Researcher: The surface this binder covers is a largely nonpolar stretch of helices and an adjoining loop on succinate dehydrogenase from Rhodobacterales, possibly just one domain of it. The binder is a helical miniprotein of 80 residues.

Target sequence: MKARALALMAALPLTACVGFQDVADQLARQQARTFVNAEVERRFPGLDATPITNCVIDNASAQEIVTIAGGIALGNSDTASTTVSDILQRPATLQCTAGNYLDGLFRGLG

Starting binder: NEKEKRRRKRELINAIFPKLAQFIQALIDANYEAVDRYFEELKSLLRQEIAVDDDDDNRQGLLAVHFPYALAQEAKAARA

Modeller: All structures and binding outcomes here are computed, and none has been measured. Each variant changes the binder and is compared with the reference, the best design so far.

Researcher: Could tyrosine in place of Arg10 boost binding?

Modeller: No, predicted binding stays about level. In the first helix, arginine only grazes target Leu109, while tyrosine rests against it. The closer contact brings no clear benefit, so the start remains the reference.

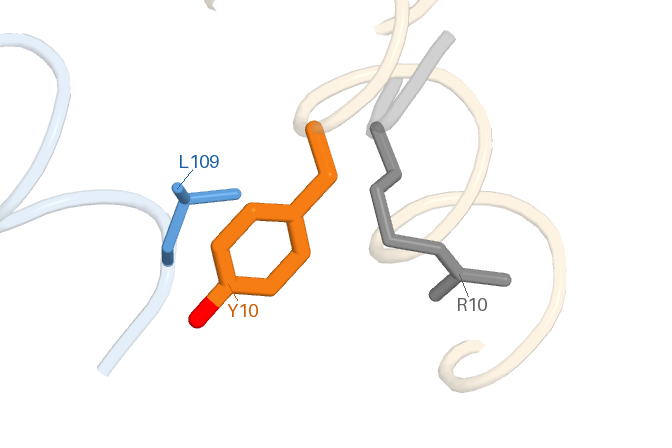
Tyrosine in place of Arg10 is shown beside target Leu109, with the old side chain gray, the new one orange and the target blue. Dashes in these pictures mark polar contacts in a single prediction; the description keeps to bonds found in a majority of the models.

Researcher: Is aspartate in place of Phe67 a help, a hindrance or neither?

Modeller: A large hindrance, by prediction. From the third helix, phenylalanine nestles among target Val40, Phe44, Ile52 and Leu88. With aspartate, the binder has no reliable modelled placement, probably because a short, charged group cannot fill that oily pocket. Phe67 stays.

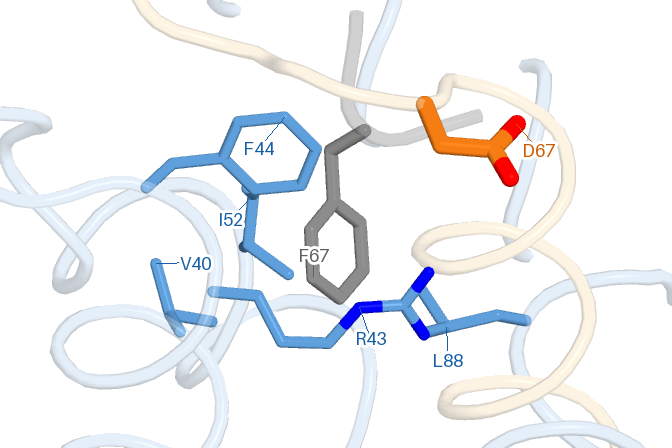
Aspartate in place of Phe67 is overlaid on the reference pose, among target Val40, Arg43, Phe44, Ile52 and Leu88.

Researcher: What does proline in place of Ala21 do to complex formation?

Modeller: It is predicted to leave it essentially unaffected. Neither residue at this first-helix position holds a target contact, though binder Phe67 loses touch with target Val40. Proline often disrupts helices, yet seems tolerated here. The reference stands.

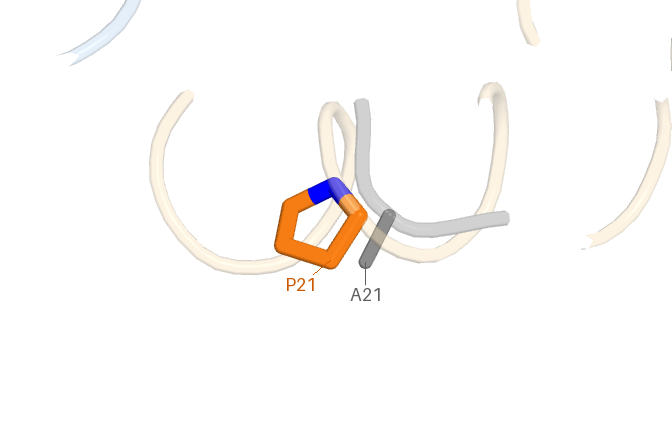
Proline in place of Ala21 is shown with no target residue near enough to draw.

Researcher: In which direction do tyrosine in place of Asp56 and leucine in place of Pro68 push binding?

Modeller: Sharply upward in the prediction, making this the reference. Tyrosine brushes target Asp48, where aspartate had no lasting contact, and position 68 trades a light touch on target Tyr101 for Leu94 and Thr97. Binder Asp57 also gains target Gly104, and binder Phe67 gains target Leu47. Removing proline may steady the third helix, and removing aspartate may ease charge repulsion, but neither change can take the credit alone.

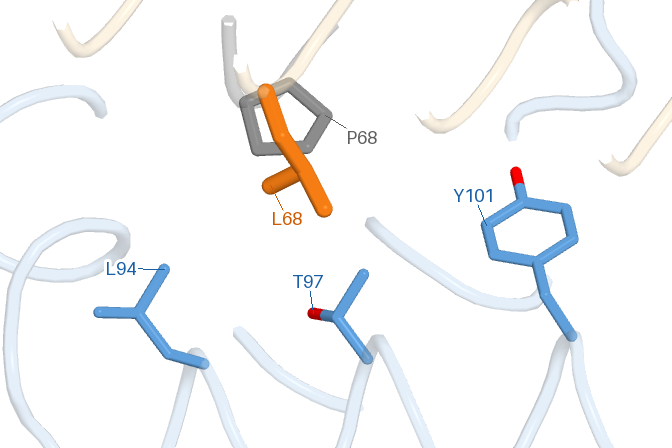
Leucine in place of Pro68 is shown with target Leu94, Thr97 and Tyr101.

Researcher: How does tyrosine in place of Phe67 affect the favourability of binding?

Modeller: Predicted favourability goes down, so phenylalanine stays. Both rings meet target Val40, Phe44, Leu47, Ile52 and Leu88. With the partners unchanged, the likely cost is burying a polar hydroxyl among nonpolar groups.

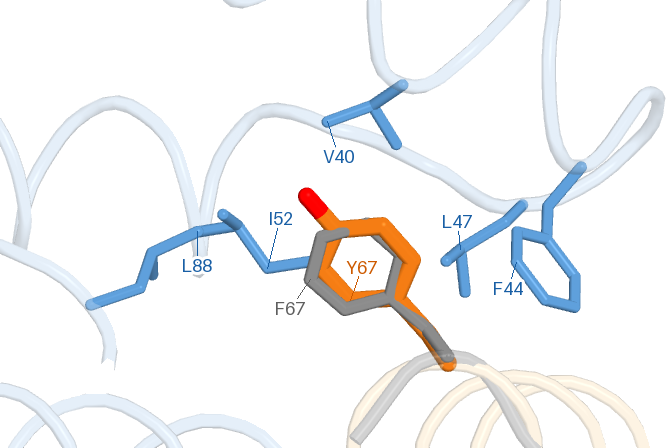
Tyrosine in place of Phe67 is shown among target Val40, Phe44, Leu47, Ile52 and Leu88.

Researcher: Could glutamate in place of both Tyr56 and His66 strengthen binding?

Modeller: No, it is expected to reduce binding, and neither change is kept. Position 56 loses its light touch on target Asp48, while position 66 still skims target Phe44. Binder Leu68 settles against target Thr97. Negative charge near target Asp48 or the nonpolar Phe44 could be responsible.

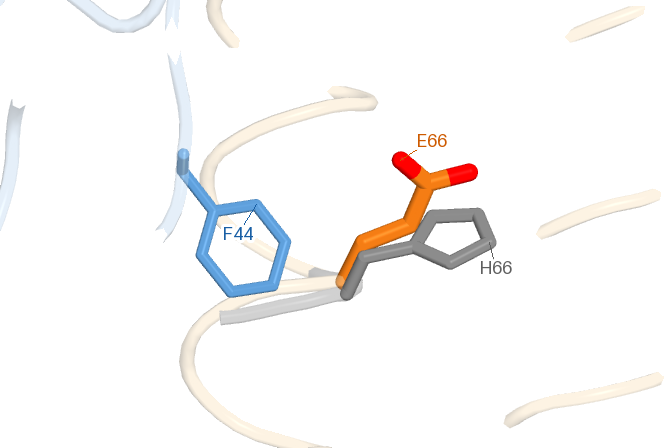
Glutamate in place of His66 is shown beside target Phe44.

Researcher: What is your verdict on lysine in place of His66 with tyrosine in place of Phe67?

Modeller: A predicted hindrance, so the reference holds. Lysine lies more fully against target Phe44 than histidine does, and tyrosine adds target Arg43 to the ring's partners. Tyrosine alone is already unfavourable, so its hydroxyl may outweigh the added contact.

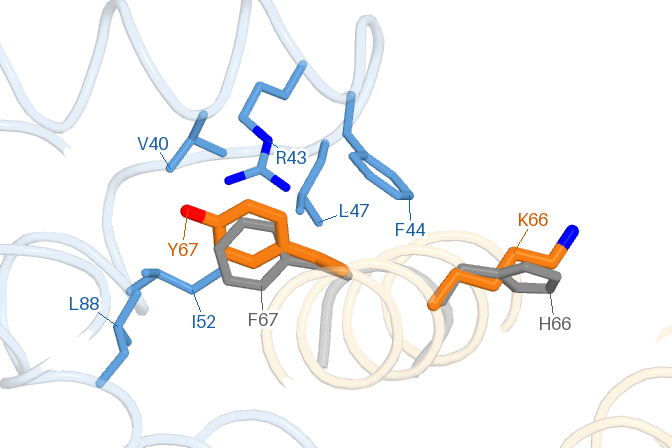
Lysine in place of His66 and tyrosine in place of Phe67 are shown with target residues including Arg43, Phe44 and Leu47.

Researcher: What do you predict for complex formation with alanine in place of Phe17?

Modeller: It is predicted to be strongly favoured, and this becomes the reference. Alanine keeps the ring's contact with target Leu102. Along the same first helix, Ile16 gains target Leu105, while binder Leu20 leaves target Leu102. The bulky ring may have kept the helix from seating well.

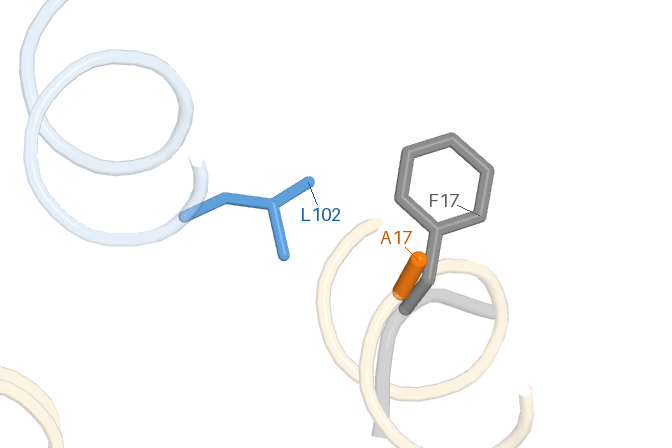
Alanine in place of Phe17 is shown beside target Leu102.

Researcher: Which way does glutamate in place of Asp57 move binding?

Modeller: Nowhere much, as modelled. Both acids reach from the third helix to target Gly104, and the longer one also meets target Gly108. The same charge with more reach seems to add little, so Asp57 stays.

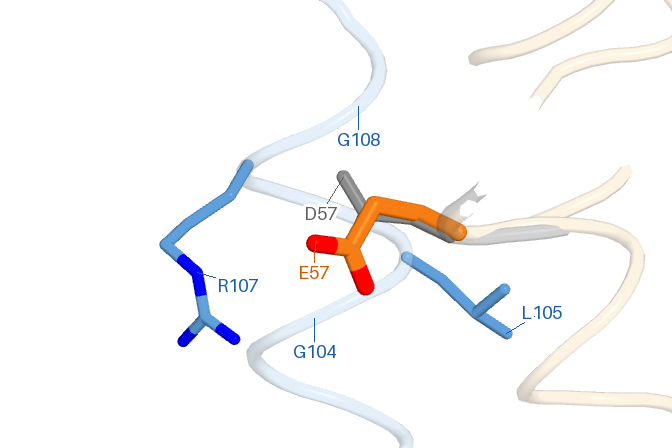
Glutamate in place of Asp57 is shown with target Gly104, Leu105, Arg107 and Gly108.

Researcher: How favourable is binding with valine in place of Ile24 and leucine in place of Glu49?

Modeller: Computed favourability goes up, and both enter the reference. Position 24 keeps target Leu94 and exchanges target Ala98 for Gln95. In the second helix, leucine presses on target Leu105, which glutamate scarcely reached. Binder Leu71 also gains a backbone hydrogen bond to target Gln89. A nonpolar partner plausibly suits Leu105 better, though the changes are not separated.

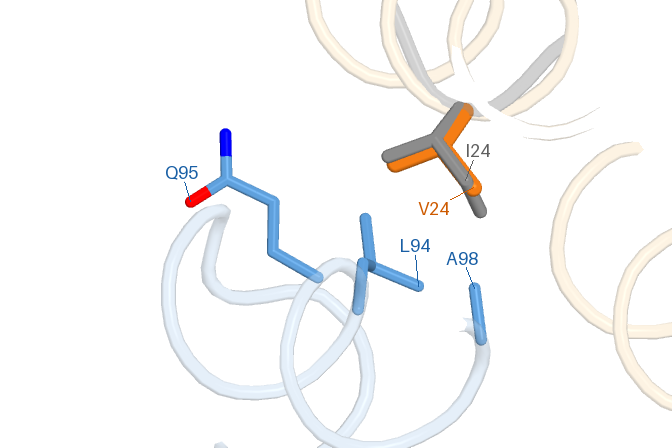
Valine in place of Ile24 is shown with target Leu94, Gln95 and Ala98.

Researcher: Could alanine in place of Leu49 and aspartate in place of Leu68 boost binding?

Modeller: No, predicted binding falls, so both leucines stay. Position 49 lets go of target Leu105, and position 68 gives up target Ala98 for glancing contacts with Thr97 and Tyr101. Other contacts shift too, with binder Ile16 losing target Leu105. Lost nonpolar contact and a partly buried charge may both contribute.

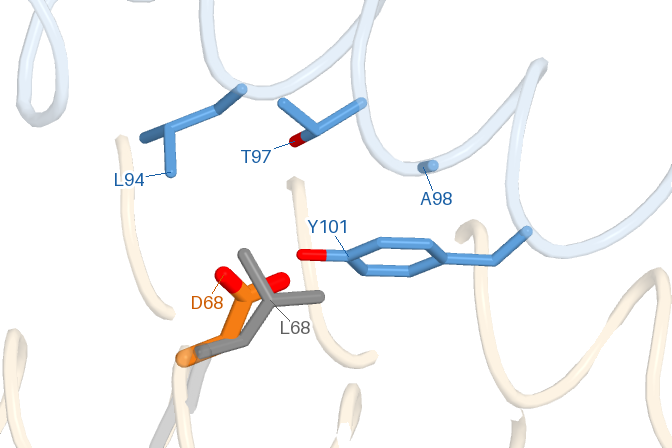
Aspartate in place of Leu68 is shown with target Leu94, Thr97, Ala98 and Tyr101.

Researcher: Do glycine in place of Ala70 and glutamine in place of Glu74 help or hinder?

Modeller: Neither, really, in the prediction. Late in the third helix, glycine loses alanine's contact with target Phe44. Glutamine replaces a salt bridge to target Arg43 with a hydrogen bond to target Ser85, which may compensate. The reference is unchanged.

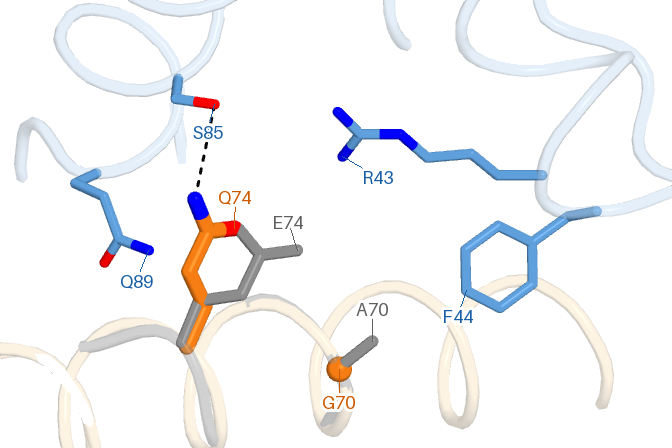
Glycine in place of Ala70 and glutamine in place of Glu74 are shown with target Arg43, Phe44, Ser85 and Gln89.

Researcher: How does complex formation respond to methionine in place of Leu27 with glycine in place of Ala70?

Modeller: It is predicted to be about the same, and neither is adopted. In the first helix, methionine covers target Leu94 as leucine does. Glycine again loses target Phe44, while binder Gln60 and Leu63 lose target Tyr101 and Gly46 respectively, apparently at little cost.

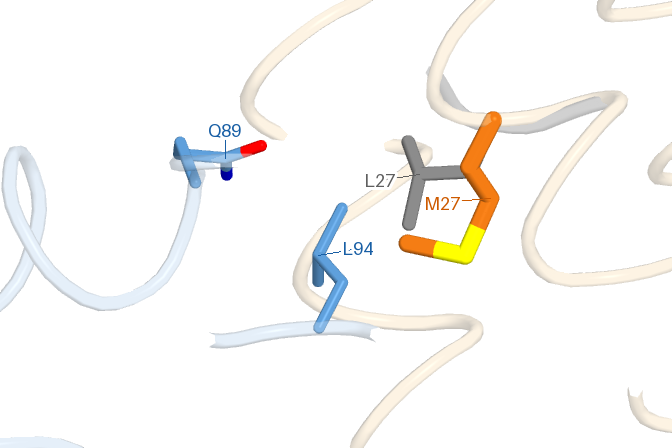
Methionine in place of Leu27 is shown with target Gln89 and Leu94.

Researcher: Where do serine in place of Ala17 and asparagine in place of Asp57 push binding?

Modeller: Modelled binding stays put, as does the reference. There, Ala17 now meets target Leu102 and Phe106, and binder Asp57 forms a salt bridge with target Arg107. Serine retains only target Leu102, and asparagine only target Gly104. Serine is still small, and the salt bridge may be worth little if exposed to water.

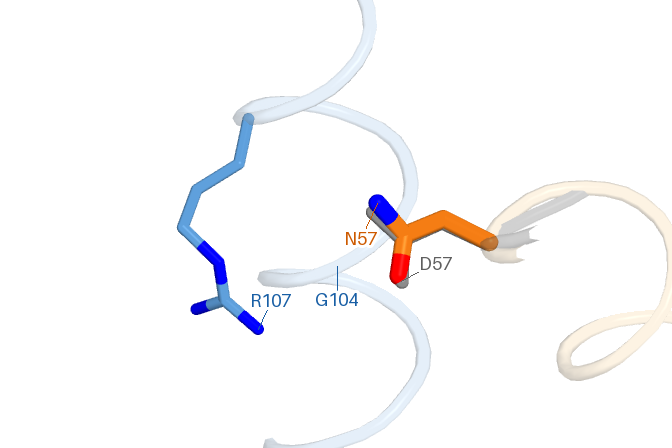
Asparagine in place of Asp57 is shown with target Gly104 and Arg107.

Researcher: What happens to the favourability of binding with glutamate in place of Ile28 and isoleucine in place of Gln60?

Modeller: It drops steeply in the prediction, and neither is kept. In the first helix, glutamate retains target Pro91 and hydrogen bonds to target Gln95, where isoleucine simply rested. In the third, position 60 retains target Leu47 and Tyr101 but loses its hydrogen bonds to the backbone of target Gly46 and Asp48, which isoleucine's side chain cannot make. Binder Leu49, Leu63 and Leu71 also lose contacts. Releasing the target loop is a plausible cause, but the new charge may share the blame.

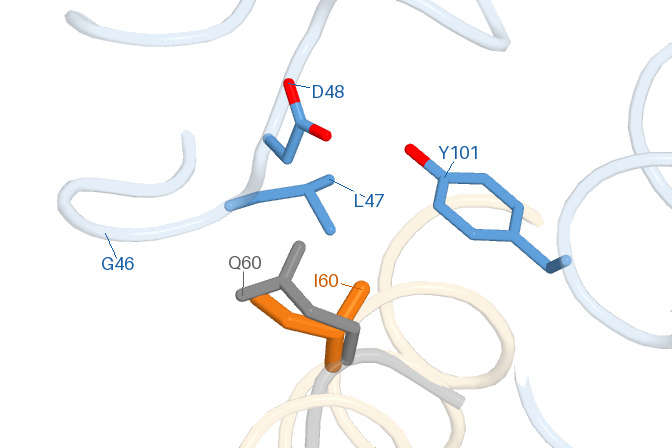
Isoleucine in place of Gln60 is shown with target Gly46, Leu47, Asp48 and Tyr101.

Researcher: Could phenylalanine in place of Leu46 tighten binding?

Modeller: No, binding is expected to stay level. The ring takes over this second-helix contact with target Leu105, but binder Leu49 loses its own, so the two may compete for space. Leu46 stays.

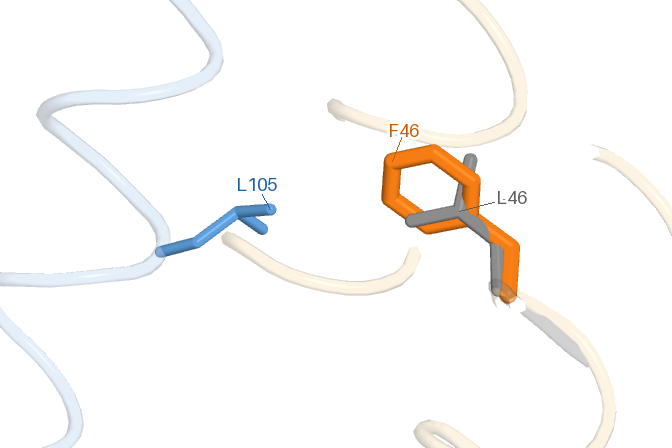
Phenylalanine in place of Leu46 is shown beside target Leu105.

Researcher: What is your verdict on tyrosine in place of Leu46?

Modeller: Neither help nor hindrance, by prediction. Like leucine, it lies against target Leu105, while binder Leu63 loses target Gly46. This position seems to accept various large side chains, and the reference stands.

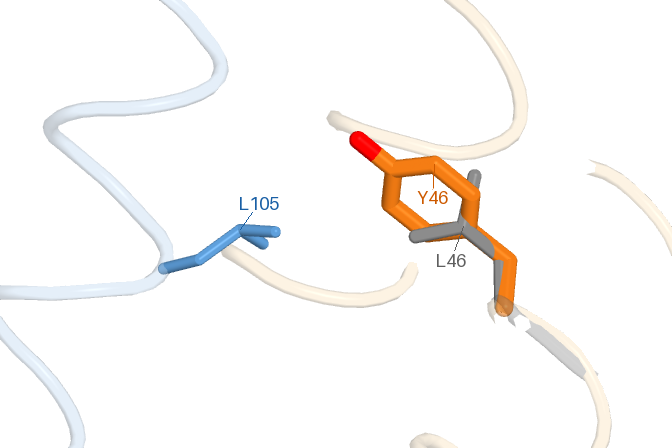
Tyrosine in place of Leu46 is shown beside target Leu105.

Researcher: Which design is best overall?

Modeller: The one carrying Ala17, Val24, Leu49, Tyr56 and Leu68. It is predicted to bind far better than the start, with a confidently modelled interface.

Its sequence: NEKEKRRRKRELINAIAPKLAQFVQALIDANYEAVDRYFEELKSLLRQLIAVDDDYDNRQGLLAVHFLYALAQEAKAARA

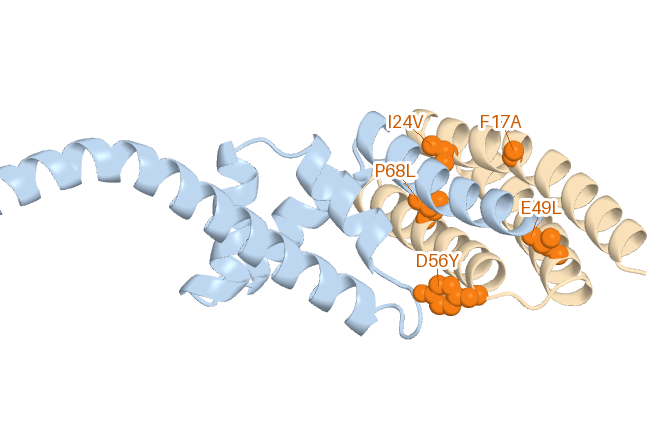
The whole complex shows the target in pale blue and the binder in pale orange, with side chains that differ from the start as orange spheres.

Researcher: What does this target want from a binder?

Modeller: The predictions favour a broad nonpolar face, with binder Phe67 in the pocket formed by target Val40, Phe44, Leu47, Ile52 and Leu88. They favour a small residue at binder position 17, opposite target Leu102. Paired changes suggest leucines at binder positions 49 and 68, facing target Leu105 and Ala98, along with binder Tyr56, Val24 and Ile28, and Gln60 to hydrogen bond to the target loop.

They disfavour aspartate or tyrosine at binder position 67 and phenylalanine at 17, and, less certainly, proline at 68 or acids at 28, 49, 56, 66 and 68. The salt bridges to target Arg43 and Arg107 each appear replaceable, and added contact alone does not assure better predicted binding.